Minibinder variants against a Lactobacillus transposase helix-turn-helix protein

This site asks a binder to cover a nonpolar patch of methionine, leucine, proline and tyrosine while accommodating the charged glutamate, lysine and arginine side chains around it. The surface is mostly helical and belongs to the transposase putative helix-turn-helix domain-containing protein from Lactobacillus. All structures and binding outcomes here are computed predictions, not laboratory measurements.

Target sequence: MLKGIKLRLYPNRTQQNQLEQIFGNDRFVWNQMLAMMNERYQNNKALPFLGKFKLNYLLKPLKKEYPFLKNSDSSSLQVVNEFLTQSWKNFFQDKSGQIGKPRFHSRKYLKKSYTGKSTIRITGKRYLKIPKLGYVKTSKTGVLQKKYSRHRHLVNY

Starting binder, 67 residues: MIDKNLSKDRIRLYILRLKVFGGGFSPAKVEAIYEAMKANKEKISPEDKKILKELSEELYPQFLELV

Predicted structure:
Amino acid sequence: MLKGIKLRLYPNRTQQNQLEQIFGNDRFVWNQMLAMMNERYQNNKALPFLGKFKLNYLLKPLKKEYPFLKNSDSSSLQVVNEFLTQSWKNFFQDKSGQIGKPRFHSRKYLKKSYTGKSTIRITGKRYLKIPKLGYVKTSKTGVLQKKYSRHRHLVNY
Amino acid sequence: MIDKNLSKDRIRLYILRLKVFGGGFSPAKVEAIYEAMKANKEKISPEDKKILKELSEELYPQFLELV
Repeated sequence: MLKGIKLRLYPNRTQQNQLEQIFGNDRFVWNQMLAMMNERYQNNKALPFLGKFKLNYLLKPLKKEYPFLKNSDSSSLQVVNEFLTQSWKNFFQDKSGQIGKPRFHSRKYLKKSYTGKSTIRITGKRYLKIPKLGYVKTSKTGVLQKKYSRHRHLVNY
Repeated sequence: MIDKNLSKDRIRLYILRLKVFGGGFSPAKVEAIYEAMKANKEKISPEDKKILKELSEELYPQFLELV
């Protein structure tokens, strides 16, 4: 069973700049995929639900068209598709009418959380190895390192 | 909206979008994509033609002309 672990990061200046690029890339991919899903839904509400794996097929050609996306690890962009499809699923499953459709993210959208899959590794008591970023200082990893061999991180700075 | 001078990478992107979202684009948008690809027919790879043949059989017969 995979568990989510939330950790605070203390990135150096170079790593901060890289994270801001990654967050911008996440926003771009979210908005690109959402625009297409909105059009699909408006044109034919009877179409079957489109899952994250189908959206993931679009990432490779999207990276070729928009080379700045190559600054992001592939698994982190796949997490964007996972969150987006989950937001749509929540909307469809909500009988109360309180959960709306996913919304576009503006440039002022301040997501400061990186979510990783098996590609993030706890090392030492206070470091994570994160793809493209190297070793990033973090809080309180020592107790958790020996309990979990695979986990998902939500990390803030 | 659709640039009539398409790169090979943009052609691939549109083809995969059509396939992944099957039937989810308006007829007008599909026709605009078809016309842009027709204008750039020489840039369509054999691999992309295979996908277009599938699309022509399943959803959008007009793409058969590009195979």

The binder lays its first helix across the site, with further contacts from the following loop and second helix. Every edit is in the binder, and each mutant is built from and compared with the incumbent, the best design so far.

Mutant 1. The first helix takes histidine in place of Leu16, which rests on target Pro61, and lysine in place of Arg17, which lies against target Met36 and Leu58. If tested, this pair should come out far ahead of the starting design, and it becomes the incumbent. Both positions keep their partners, while binder His16, Lys19 and Val20 all gain contact with target Tyr57, and binder Arg10 adds a backbone hydrogen bond with target Glu65. Enclosing the tyrosine may explain the gain, though neither edit is isolated.

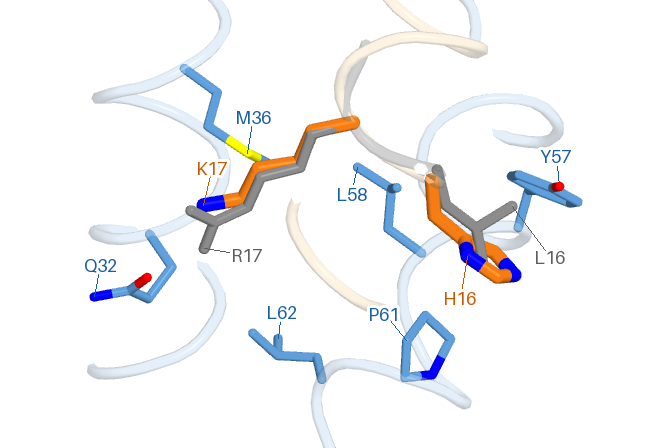
Histidine in place of Leu16 and lysine in place of Arg17 near target Met36, Tyr57, Leu58 and Pro61, with old side chains gray, new ones orange and target residues blue. These views use one predicted model apiece and draw its polar contacts as dashes; the description keeps to bonds found in a majority of the models.

Mutant 2. The edits are aspartate in place of Lys19, which leans on target Tyr57, and glutamine in place of Gly24, a loop residue whose backbone hydrogen-bonds to target Asn43. They are expected to lower affinity sharply, and the incumbent stays. The mutant cannot be placed reliably on the target, so its contacts are unknown and either edit could be responsible.

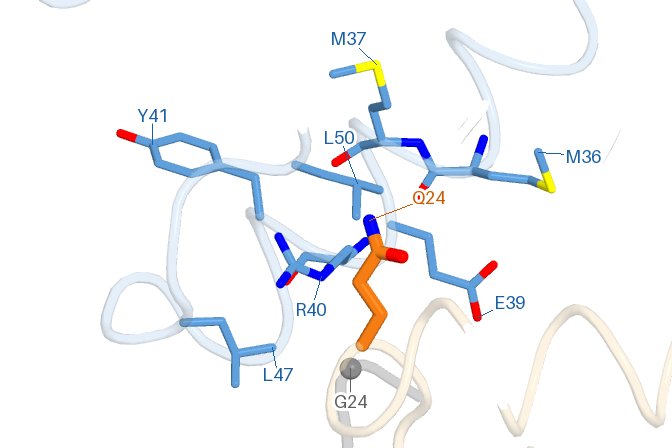
Glutamine in place of Gly24, overlaid on the earlier design's pose near target Met36, Glu39, Arg40 and Leu47.

Mutant 3. Proline in place of Gly24 alters the same loop link to target Asn43. Taken on its own, the edit appears to disfavor predicted binding, and it is dropped. Pro24 keeps the hydrogen bond and meets target Met36 and Arg40, but binder Lys19 leaves target Tyr57 and binder Val20 leaves target Leu50. The rigid ring may shift how the neighboring helix sits.

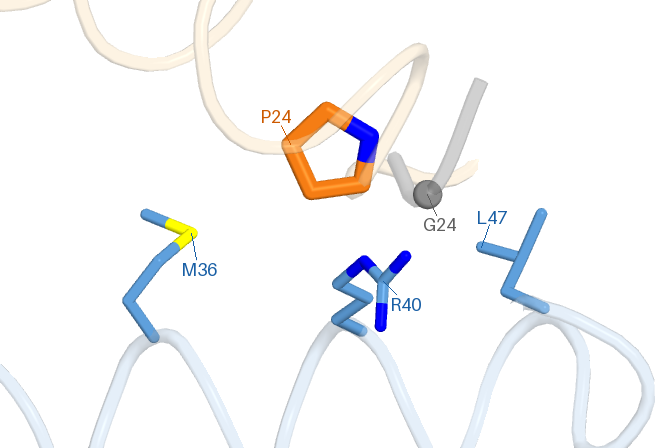
Proline in place of Gly24, with target Met36, Arg40 and Leu47.

Mutant 4. This has tyrosine in place of His16, which touches target Tyr57 and Pro61, and isoleucine in place of Val20, which sits among target Leu50, Lys54, Tyr57 and Leu58. As modelled, it probably binds worse, and neither edit is kept. Both larger residues retain those partners, but binder Lys19 loses target Tyr57, suggesting crowding.

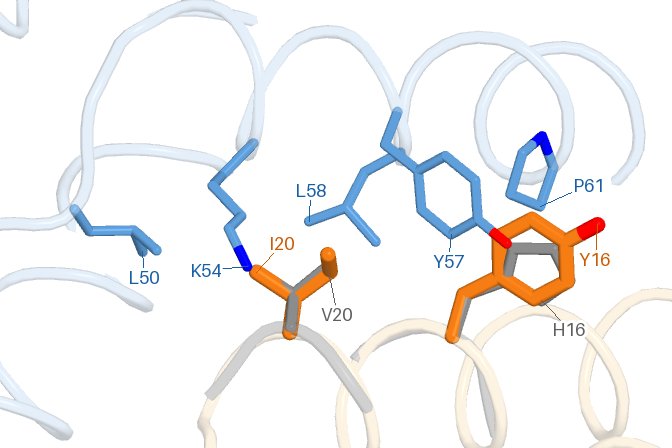
Tyrosine in place of His16 and isoleucine in place of Val20, with target Leu50, Tyr57, Leu58 and Pro61.

Mutant 5. Valine in place of Arg12 removes a positive charge near target Lys64, and histidine in place of Ser26 changes a loop residue that grazes target Asn43. The binder bearing both is predicted to stick about as well as the incumbent, which stays. Val12 only brushes target Pro61, and His26 skims target Glu39 and Asn43, probably too lightly to matter.

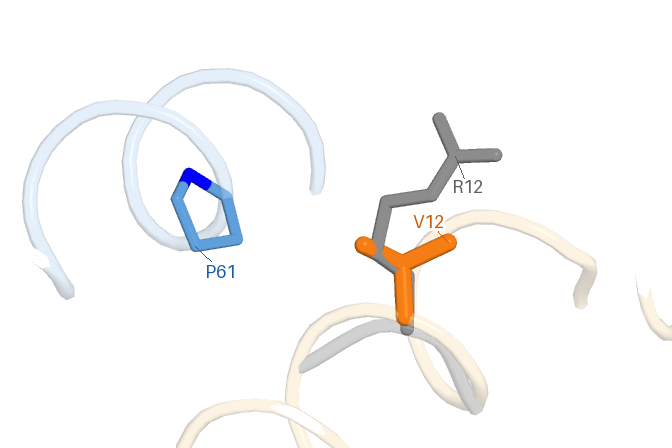
Valine in place of Arg12, beside target Pro61.

Mutant 6. The first helix takes asparagine in place of Asp9, which rests against target Lys64, and glutamate in place of Arg12, which sits near that same lysine. The prediction reads as a gain for binding, and both edits carry forward. Asn9 hydrogen-bonds to the lysine's backbone, while Glu12 forms a salt bridge with its side chain and touches target Pro61. Either new polar interaction could supply the benefit.

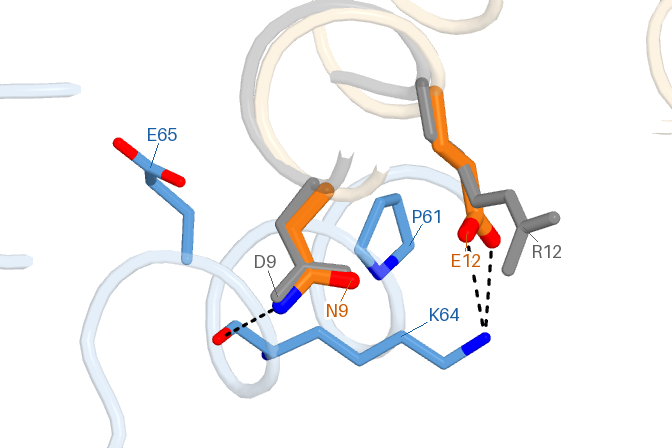
Asparagine in place of Asp9 and glutamate in place of Arg12, with target Pro61, Lys64 and Glu65.

Mutant 7. Arginine in place of Phe25 replaces an aromatic loop residue lying against target Glu39. The prediction is that it should come out ahead, and it becomes the incumbent. Arg25 forms a salt bridge with that glutamate, and binder His16 gains a hydrogen bond to target Tyr57. A cation likely suits the carboxylate better than a nonpolar ring does.

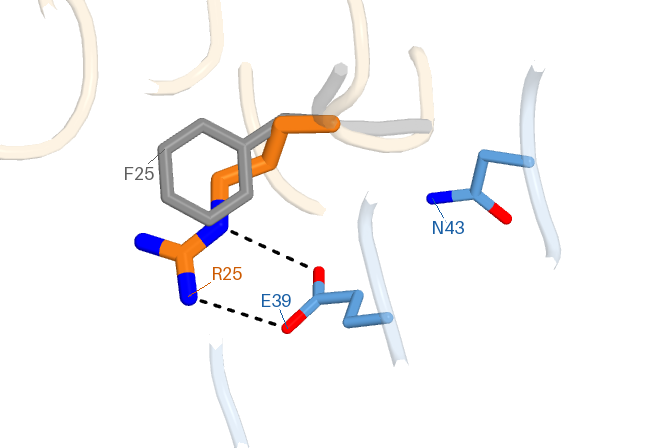
Arginine in place of Phe25, with target Glu39 and Asn43.

Mutant 8. Glutamine in place of Glu12 neutralizes the residue that touches target Pro61 and pairs with target Lys64. The edit is expected to leave affinity about intact, and it is not adopted. Gln12 keeps only the proline contact, so the salt bridge seems dispensable, perhaps because water competes for exposed charges.

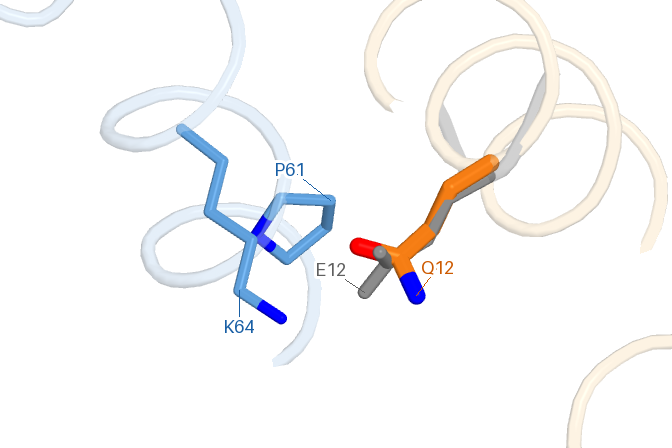
Glutamine in place of Glu12, with target Pro61 and Lys64.

Mutant 9. The edits are threonine in place of His16, which hydrogen-bonds to target Tyr57 and touches target Pro61, and phenylalanine in place of Arg25, the partner of target Glu39. Together they appear to disfavor modelled binding, and the incumbent stands. Thr16 touches target Leu58 and Pro61 but misses the tyrosine, and Phe25 cannot form a salt bridge, although binder Lys29 picks one up. Undoing mutant 7 could suffice to explain the loss, so threonine's share is uncertain.

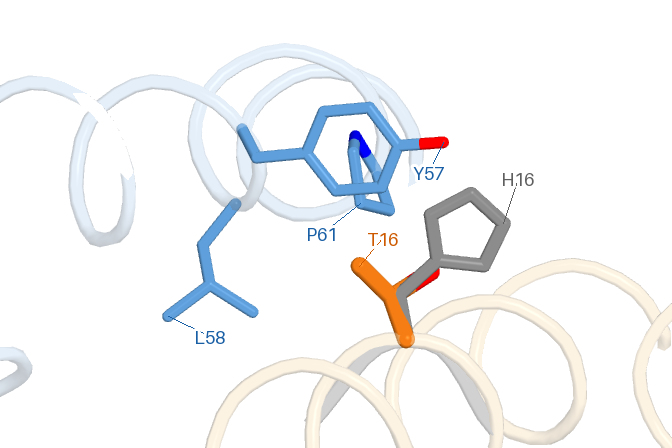
Threonine in place of His16, with target Tyr57, Leu58 and Pro61.

Mutant 10. This has tyrosine in place of Arg10, which forms a salt bridge with target Glu65 and a hydrogen bond to target Tyr66, and lysine in place of Arg25, which pairs with target Glu39. By prediction it probably binds far worse, and it is set aside. Lys25 preserves its salt bridge. Tyr10 stays against target Glu65 but loses both the charge pairing and the bond to target Tyr66, a plausible cause, though the lysine may contribute.

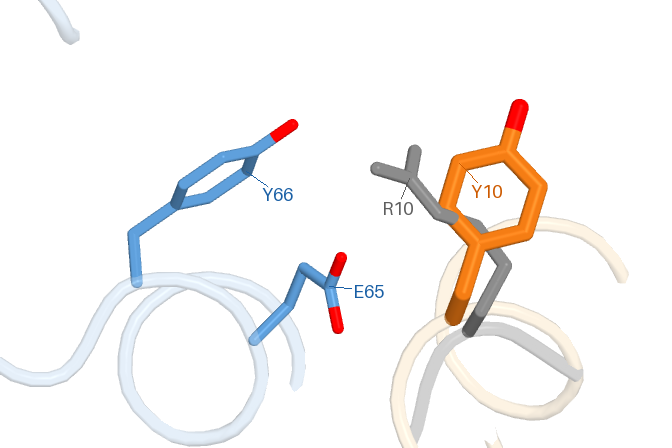
Tyrosine in place of Arg10, with target Glu65 and Tyr66.

Mutant 11. Tyrosine in place of Arg10, the partner of target Glu65 and Tyr66, now accompanies isoleucine in place of Val20, which nestles among target Met36, Leu50, Tyr57 and Leu58. This binder is predicted to stick less well than the incumbent and is dropped. Tyr10 rests on target Glu65 without any of arginine's polar bonds, while Ile20 adds target Lys54. The lost bonds, the extra bulk or both may be responsible.

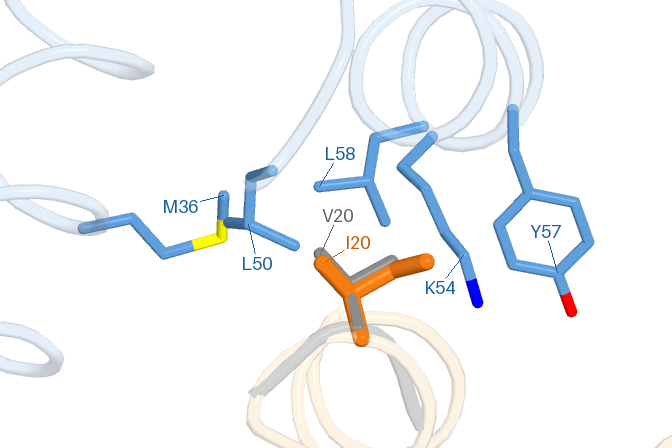
Isoleucine in place of Val20, with target Met36, Leu50, Lys54, Tyr57 and Leu58.

Mutant 12. Glutamine in place of Lys19 changes a helix residue lying along target Tyr57. The computed result is a non-event for binding, so lysine stays. Gln19 keeps the contact and adds a hydrogen bond to the tyrosine, which may merely replace one with water.

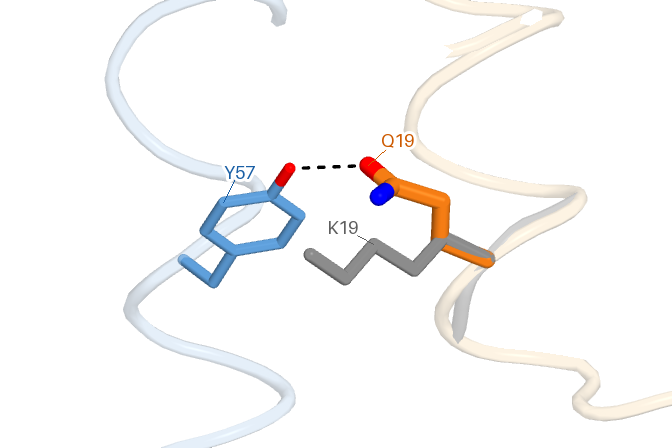
Glutamine in place of Lys19, beside target Tyr57.

Mutant 13. The first helix takes isoleucine in place of Leu13, which covers target Pro61, Leu62 and Glu65, and tyrosine in place of Phe21, which covers target Met36, Glu39 and Arg40. If tested, the pair is expected to fall behind the incumbent, and neither edit is kept. Ile13 loses target Leu62, while Tyr21 adds a hydrogen bond to target Glu39. Poorer packing by the branched isoleucine or the cost of burying a hydroxyl could outweigh that bond.

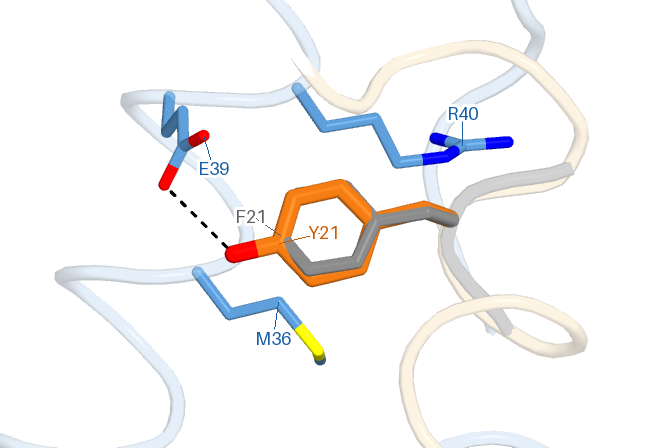
Tyrosine in place of Phe21, with target Met36, Glu39 and Arg40.

Mutant 14. Leucine in place of Phe21 removes the ring lying on target Met36, Glu39 and Arg40. Affinity is expected to remain about the same, and the incumbent stays. Leu21 loses the glutamate but keeps the other two partners and the backbone hydrogen bond with target Arg40. Nonpolar bulk seems sufficient here without aromaticity.

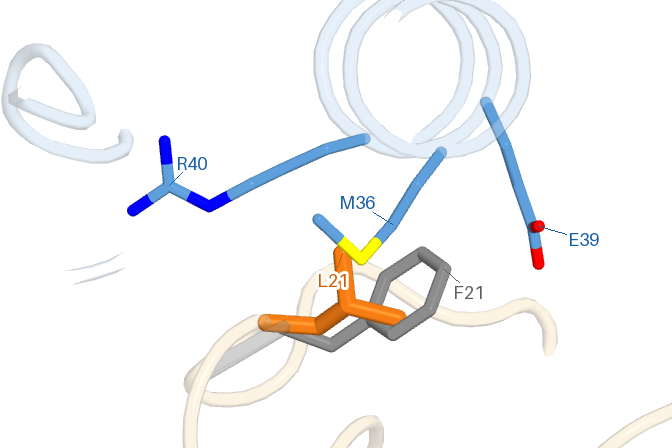
Leucine in place of Phe21, with target Met36, Glu39 and Arg40.

Mutant 15. Tyrosine in place of Arg10, which bonds to target Glu65 and Tyr66, comes with leucine in place of Gly24, the backbone link to target Asn43. Together they appear to disfavor predicted binding strongly, and both are discarded. Tyr10 again lacks the salt bridge and the bond to target Tyr66. Leu24 trades the asparagine link for contact with target Glu39, and nearby helix contacts shift, so both ends of the interface may suffer.

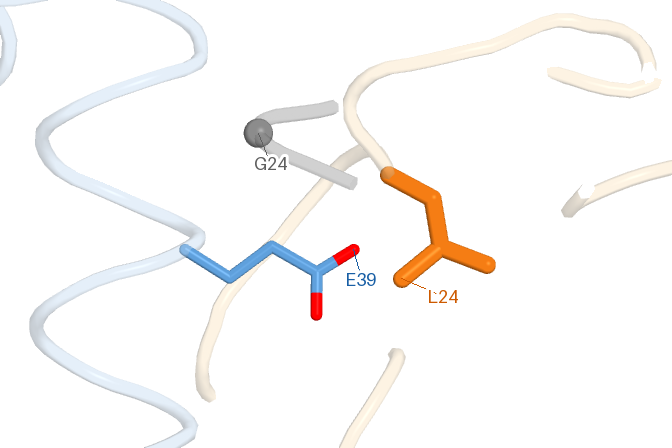
Leucine in place of Gly24 near target Glu39, with the old binder overlaid on the new pose.

Mutant 16. The edits are leucine in place of Asn9, which hydrogen-bonds to the backbone of target Lys64, and tyrosine in place of His16, which hydrogen-bonds to target Tyr57 and touches target Pro61. As modelled, this mutant probably binds worse, and the incumbent stays. Each new residue keeps its packing partners but loses its hydrogen bond, which may account for the decline.

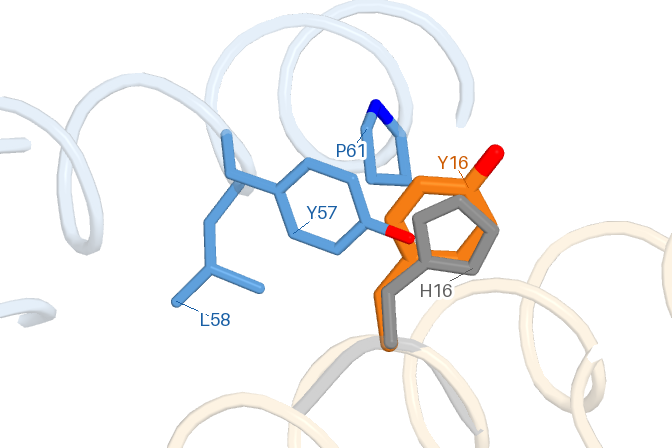
Tyrosine in place of His16, with target Tyr57, Leu58 and Pro61.

The best design overall is mutant 7, which carries Asn9, Glu12, His16, Lys17 and Arg25. It is predicted to bind far better than the start, with a confidently modelled interface.

Final sequence: MIDKNLSKNRIELYIHKLKVFGGGRSPAKVEAIYEAMKANKEKISPEDKKILKELSEELYPQFLELV

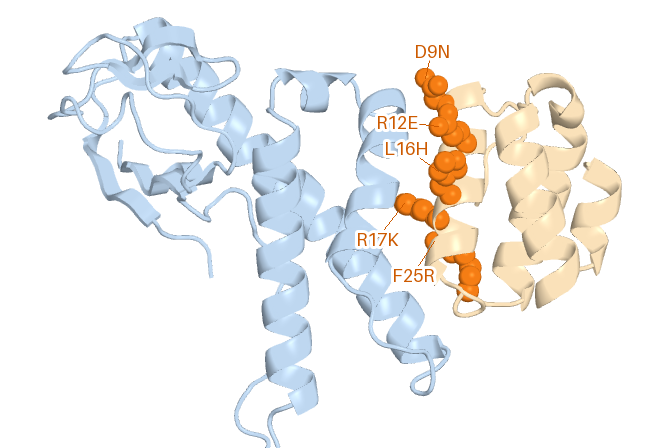
The whole final complex, with the target pale blue, the binder pale orange and side chains that differ from the start as orange spheres.

The predictions favor a helix with a nonpolar center and polar anchors at either end. Binder Leu13, Val20 and Phe21 cover the patch running from target Pro61 and Leu62 to Met36, and leucine serves about equally at position 21. Histidine at binder position 16 both packs against and hydrogen-bonds to target Tyr57. Arginines at binder positions 10 and 25 meet target Glu65 and Glu39, while binder Asn9 reaches the backbone of target Lys64 and binder Gly24 links the loop to target Asn43. Binder positions 12 and 19 each tolerate glutamine.

In the binder, the predictions argue most directly against proline at 24 and phenylalanine at 25. Other replacements for Gly24, tyrosine at 10 or 16, and isoleucine at 20 repeatedly fare worse, though always alongside another edit. Preserving the existing fit and polar anchors appears more useful than simply adding bulk or contacts.